# Reading the Arg111 face of a Halobaculum endonuclease

The most distinctive feature of this site is an arginine, long and positively charged, standing among small nonpolar residues on a helical surface. A binder has to satisfy its charge and hydrogen-bonding groups while also covering the alanines and valines beside it. The target is a restriction endonuclease from unclassified Halobaculum, possibly one domain of it, and the binder is a small helical protein.

Everything below, from the structures to the shifts in binding, is a computational model's forecast; none of it was observed in an experiment.

Target sequence: MTDGDPRDAGGGRVDGAGSVRALSSDRLRDLVARTWRASGWRVEPTDGCGSEGVFVATRDGDDGGVERRLLQILDAERRPSAPAVRRAVEVMRRHDAEGAVVVSTVEFGARAVAVADVYGVDLVGPAALARAVDDPSAAGGAEGTDRPE

Starting binder: SNYYYEEEEEEAIKRLLELFKKIRRLAEEKGGDKEEFEKLLEKFEKFLMNEDPSESDLEKLMEEFQKFAEKIKQ

The arginine is the target's Arg111. Around it lie the target's Ala110, Val113, Ala114 and Val115, with Asp117, Val118 and Tyr119 at one end and Ala82, Pro83 and Arg86 on a neighboring helix. Two binder helices covered this surface. Numbers keep the partners apart: binder residues discussed here are all below 75, and target residues all above 80.

## Between Arg111 and Val115

The first mutant carried isoleucine in place of Leu48, on the binder's helix 2. Leu48 lay against the target's Arg111, Ala114 and Val115, and its backbone hydrogen-bonded to Arg111. The predicted verdict for binding was a large impairment, so the incumbent stayed. In the model, Ile48 kept the backbone bond and its contacts with Ala114 and Val115 but lost side-chain contact with Arg111; nearby, Met49 lost Val115. Isoleucine is just as greasy as leucine, so the likely problem was its branched shape.

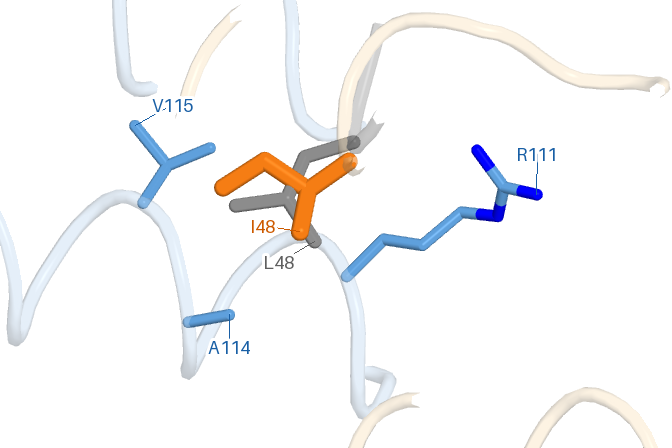
Isoleucine in place of Leu48, with the old side chain gray, the new one orange and the target's Arg111, Ala114 and Val115 blue. Here and below, any dashes link polar atoms that lie close in one sampled model; the text follows the consensus of the predictions, so the two can differ.

## The charged rim of helix 1

The next mutant had alanine in place of Lys21, which rested against the target's Asp117. The binder's affinity for the target was predicted to hold about steady, and the substitution was not carried forward. Ala21 made no lasting contact with the target. The binder's Arg24 exchanged its salt bridge with Asp117 for a side-chain hydrogen bond to the backbone of Val118, while Leu41 lost Val118 and Met49 lost Val115. The new Arg24 bond may have offset part of what was lost.

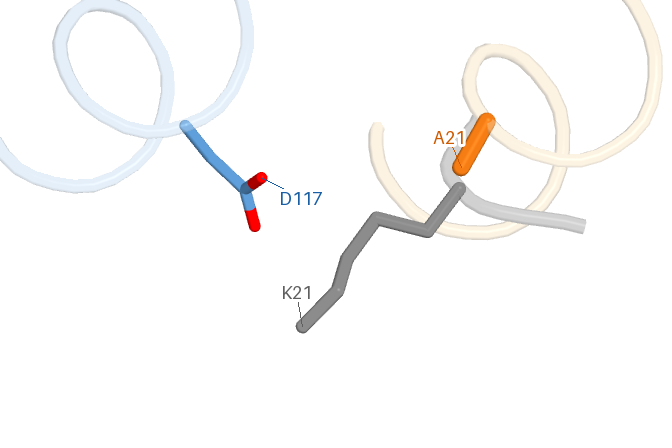
Alanine in place of Lys21, shown with the target's Asp117.

Aspartate in place of Glu9 came next. Glu9, near the start of helix 1, formed a salt bridge with the target's Arg111. The mutant's predicted bond with the target was about as strong as the incumbent's, and the incumbent was kept. Asp9 retained the negative charge but no longer reached a steady contact, plausibly because its side chain is shorter. The model therefore put little weight on this one charge pair.

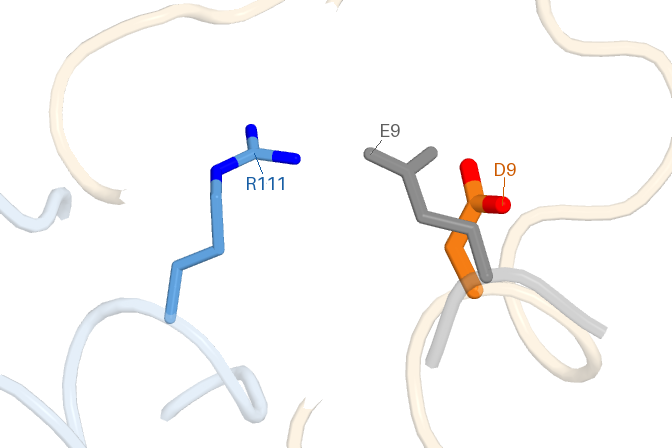
Aspartate in place of Glu9, shown with the target's Arg111.

## The helix 2 seam and the Ala110 surface

Position 48 was then given glutamate in place of Leu48, where leucine had covered Ala114 and Val115 and touched Arg111. Relative to the incumbent, this mutant was predicted to be a far poorer binder of the target, and it was dropped. The model could not place it reliably, so its new contacts cannot be read. A charged side chain would probably be costly to bury against the alanine and valine, even with an arginine close by.

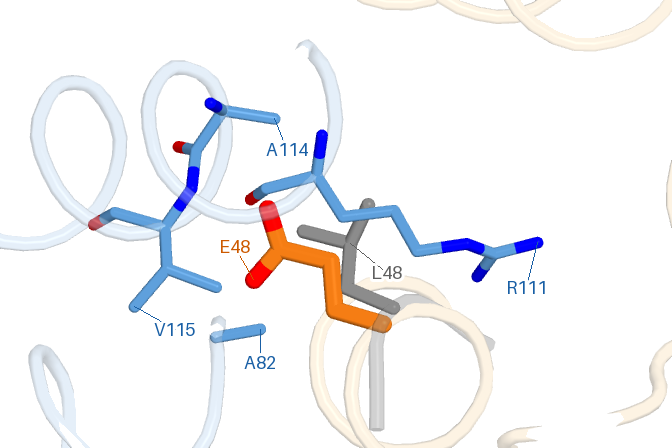
Glutamate in place of Leu48, laid onto the earlier design's pose, with the target's Ala82, Arg111, Ala114 and Val115.

Another mutant combined two substitutions on helix 1: alanine in place of Tyr3 and tyrosine in place of Lys14. Tyr3 had no steady contact with the target, and Lys14 only grazed Ala110. The predicted verdict for binding was an improvement, and both substitutions were carried forward. Ala3 still made no target contact, whereas Tyr14 lay against Ala110 and Val113. The broad aromatic ring probably covers this nonpolar patch better than lysine did, but the pair was never separated, so the gain cannot be assigned to Tyr14 alone.

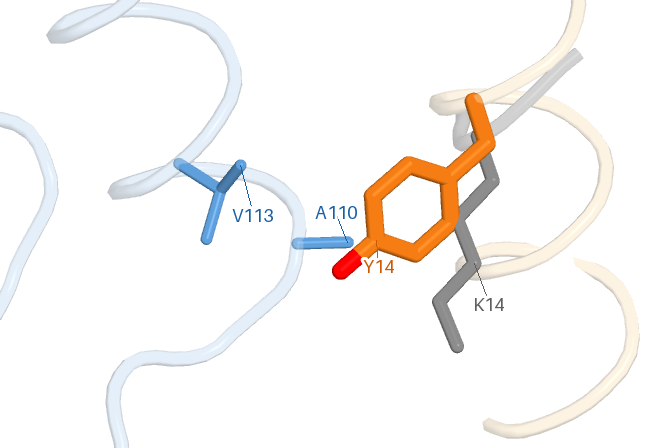
Tyrosine in place of Lys14, shown with the target's Ala110 and Val113.

## Leu17, Met49 and Glu10

With Ala3 and Tyr14 now in the incumbent, the next mutant paired alanine in place of Leu17 with leucine in place of Met49. Leu17, on helix 1, touched the target's Ala114 and Asp117; Met49, on helix 2, covered Ala82, Pro83, Arg86 and Val115. The binder's affinity was predicted to fall, and neither substitution was kept. Ala17 held only Ala114, and Leu49 only Ala82 and Pro83, although Lys21 gained contact with Asp117. Lost nonpolar coverage is the likely reason, with the two shares unresolved at this point.

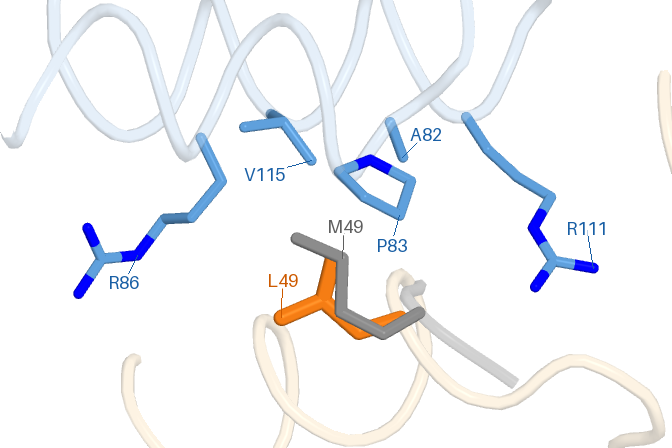
Leucine in place of Met49, shown with the target's Ala82, Pro83, Arg86, Arg111 and Val115.

Phenylalanine in place of Glu10 was then tried together with glutamine in place of Asn50. Glu10 sat against the target's Ala110, and Asn50, in the loop after helix 2, hydrogen-bonded to Arg111 through its backbone. The mutant's predicted bond with the target was much weaker than the incumbent's, which remained in place. Yet Phe10 still touched Ala110, and Gln50 kept the backbone bond. These contacts do not explain the loss, nor do they show which substitution caused it.

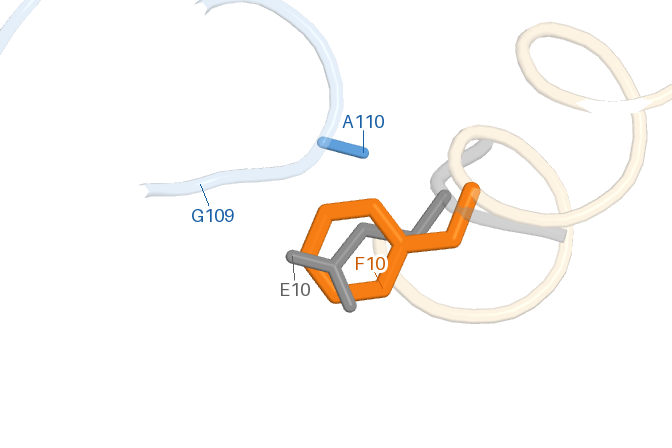
Phenylalanine in place of Glu10, shown with the target's Gly109 and Ala110.

## From Arg86 to Val118

Tyrosine in place of Glu45 changed a busy position on helix 2. Glu45 formed a salt bridge with the target's Arg86, and both hydrogen-bonded to and lay against Tyr119. Relative to the incumbent, the mutant was predicted to be a poorer binder, and Glu45 was retained. Tyr45 still touched Arg86 and Tyr119, but the salt bridge and the hydrogen bond were gone. Tyrosine carries no negative charge to pair with Arg86, and its added bulk apparently did not compensate.

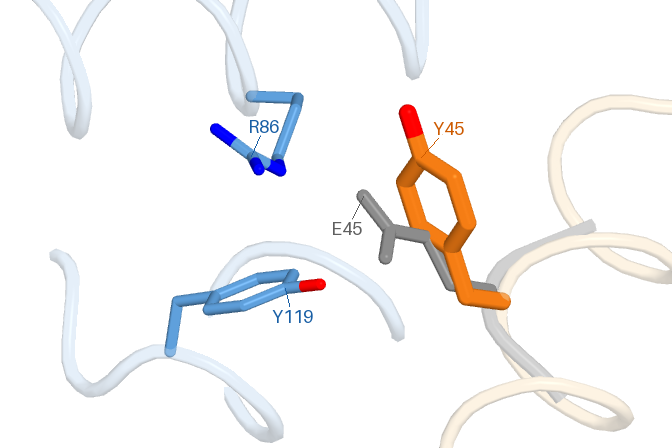
Tyrosine in place of Glu45, shown with the target's Arg86 and Tyr119.

The following mutant had threonine in place of Phe44, whose ring covered the target's Val118. The predicted verdict for binding was a large impairment, and the substitution was rejected. Thr44 made only marginal contact with Val118, and the binder's Tyr14 lost Val113. Threonine is smaller and more polar than phenylalanine, and so probably left Val118 poorly covered.

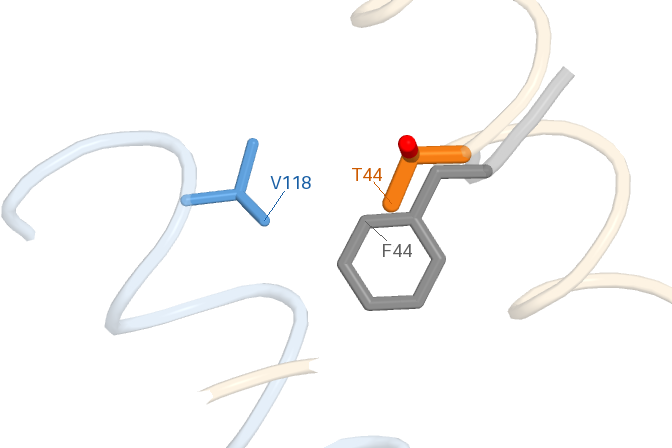
Threonine in place of Phe44, shown with the target's Val118.

## Ile13, Phe44 and Leu48 across the site

Valine in place of Ile13 was a modest change in the middle of helix 1, where isoleucine touched the target's Ala110 and Arg111. The binder's affinity was predicted to stay about level, and the incumbent was unchanged. Val13 kept both contacts, and Lys21 gained one with Asp117. Valine is slightly smaller but similarly branched and nonpolar, which probably explains why it was tolerated.

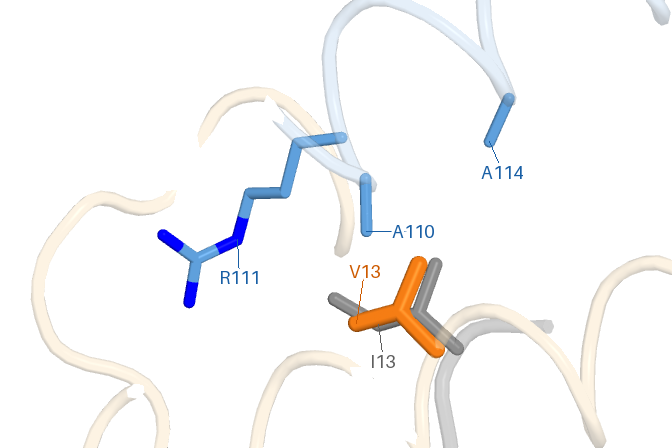
Valine in place of Ile13, shown with the target's Ala110, Arg111 and Ala114.

Position 48 next received glutamine in place of Leu48, which still lay against Arg111, Ala114 and Val115. The mutant's predicted bond with the target was weaker than the incumbent's, so leucine stayed. Gln48 touched the same three residues, and Lys21 gained contact with Asp117. With the contacts preserved, the likely cost was chemical: a polar amide set against nonpolar alanine and valine.

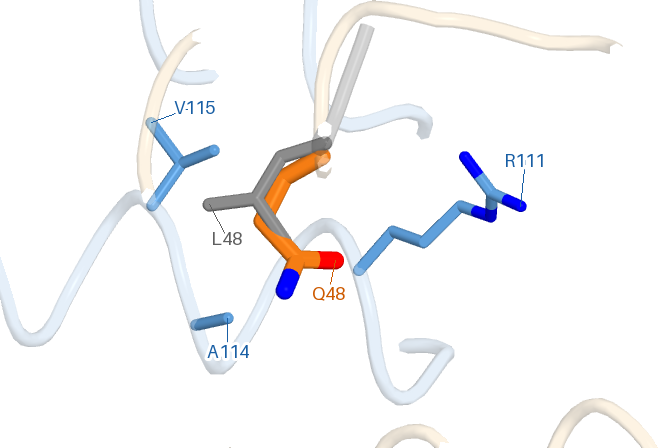
Glutamine in place of Leu48, shown with the target's Arg111, Ala114 and Val115.

Another double mutant joined leucine in place of Ile13 with glutamate in place of Phe44. Ile13 touched Ala110 and Arg111, and Phe44 covered Val118. Relative to the incumbent, it was predicted to be a far poorer binder, and both substitutions were discarded. The model gave no dependable placement from which to read new contacts. A charged group facing Val118 is a plausible cause, but the effect of Leu13 was not isolated.

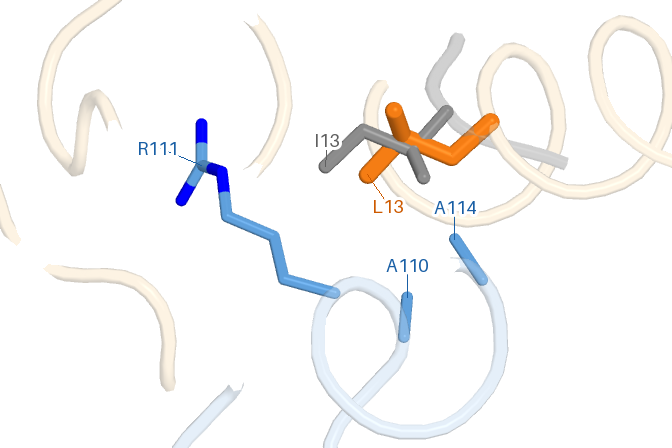
Leucine in place of Ile13, shown with the target's Ala110, Arg111 and Ala114.

Leucine in place of Glu10 and tryptophan in place of Leu48 were then tested together. Glu10 touched Ala110, while Leu48 filled the surface formed by Arg111, Ala114 and Val115. The predicted verdict for binding was again a large impairment, and the incumbent stood. Here too the modelled placement was unreliable. Tryptophan may be too bulky for the space leucine occupied, though Leu10 could have contributed.

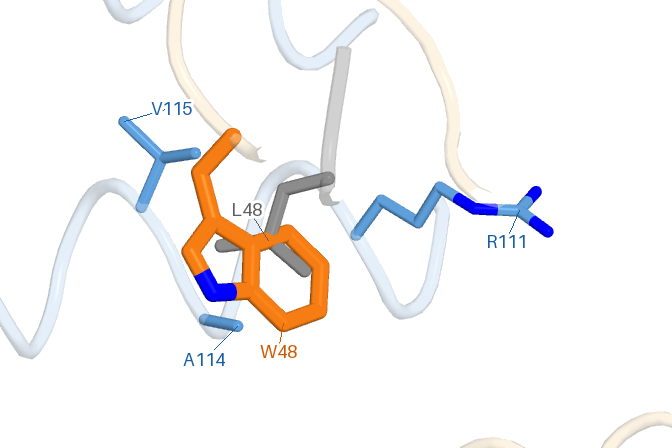
Tryptophan in place of Leu48, shown with the target's Arg111, Ala114 and Val115.

## The loop beside Arg111 and the ends of helix 2

Serine in place of Pro53 altered the loop following helix 2, where proline rested against the target's Arg111. The binder's affinity was predicted to rise, and Ser53 joined the incumbent. Ser53 formed a hydrogen bond with Arg111, and the binder's Phe47 gained contact with the same residue. Serine brings a polar hydroxyl that proline lacks, a likely advantage beside an arginine.

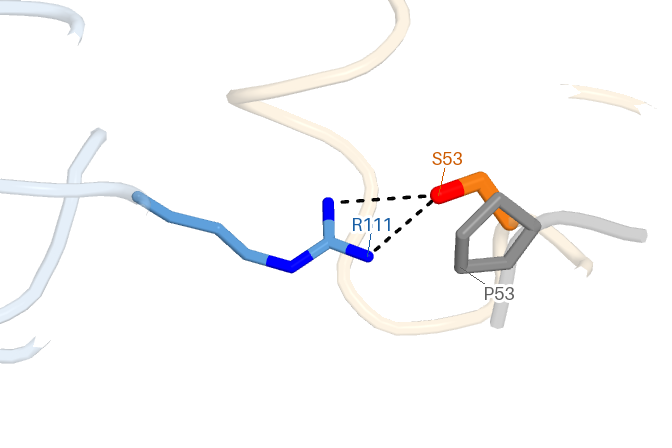
Serine in place of Pro53, shown with the target's Arg111.

Methionine in place of Phe44 returned to the residue covering Val118. The mutant's predicted bond with the target was weaker than the incumbent's, and phenylalanine was kept. Met44 made only slight contact with Val118. Methionine is nonpolar and fairly large, so greasiness alone seems insufficient here; the flat aromatic ring probably matters.

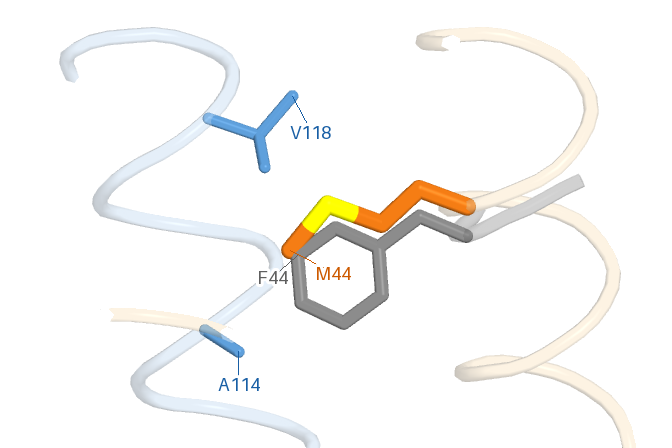
Methionine in place of Phe44, shown with the target's Ala114 and Val118.

Leucine in place of Met49 was also examined by itself. In this incumbent, Met49 touched the target's Ala82, Pro83 and Arg86. Relative to the incumbent, the mutant was predicted to be an equivalent binder, and methionine remained. Leu49 held the same three residues, consistent with one nonpolar side chain standing in for another. This suggests that Ala17 caused most of the earlier double mutant's loss, although the background had since changed.

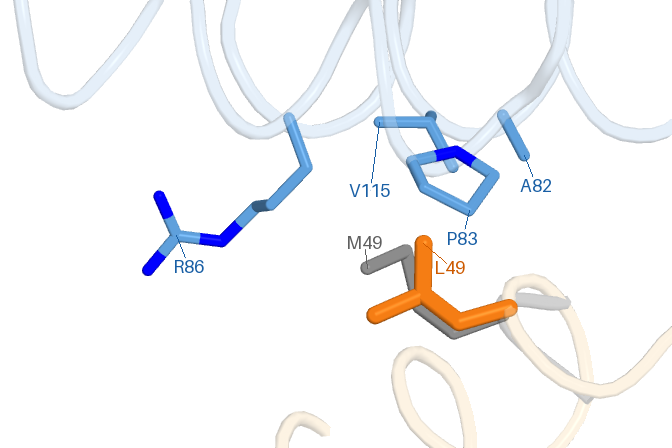
Leucine in place of Met49, shown with the target's Ala82, Pro83, Arg86 and Val115.

## The assembled interface

The best design overall carried Ala3, Tyr14 and Ser53, and was predicted to bind far better than the starting design.

Final binder: SNAYYEEEEEEAIYRLLELFKKIRRLAEEKGGDKEEFEKLLEKFEKFLMNEDSSESDLEKLMEEFQKFAEKIKQ

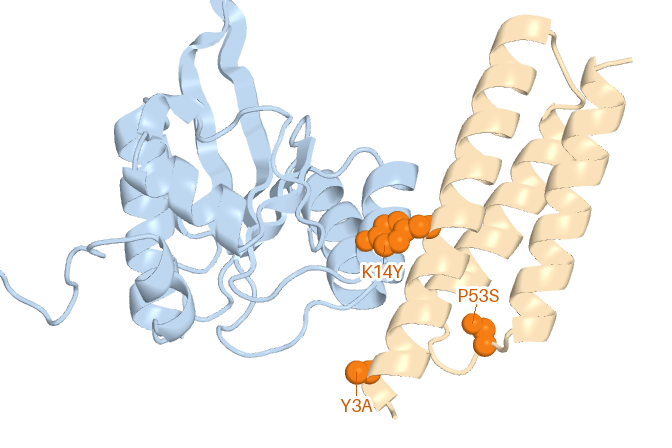
The whole final complex, with the target pale blue, the binder pale orange and the side chains that differ from the start shown as orange spheres.

## What this target wants from a binder

The predictions favor a nonpolar core bordered by well-placed polar groups. Leucine at binder position 48 is the clearest requirement: isoleucine, glutamine and glutamate all lost ground there, as did tryptophan in a double mutant. Position 44 favors phenylalanine against the target's Val118; threonine and methionine were both worse, and glutamate failed in combination.

Position 17 probably needs a side chain larger than alanine. Position 13 accepts isoleucine or valine, and position 49 methionine or leucine. Tyrosine at 14 looks promising against Ala110 and Val113, though its benefit was not separated from that of Ala3.

Among the polar positions, glutamate at 45 is favored for pairing with the target's Arg86 and Tyr119, and serine at 53 for bonding with Arg111. Glu9 and Lys21 appear more forgiving, so not every charged contact deserves equal protection. The predictions advise against placing polar or charged groups over Ala114, Val115 or Val118. They also urge caution with large nonpolar residues at position 10, since both attempts failed alongside another substitution.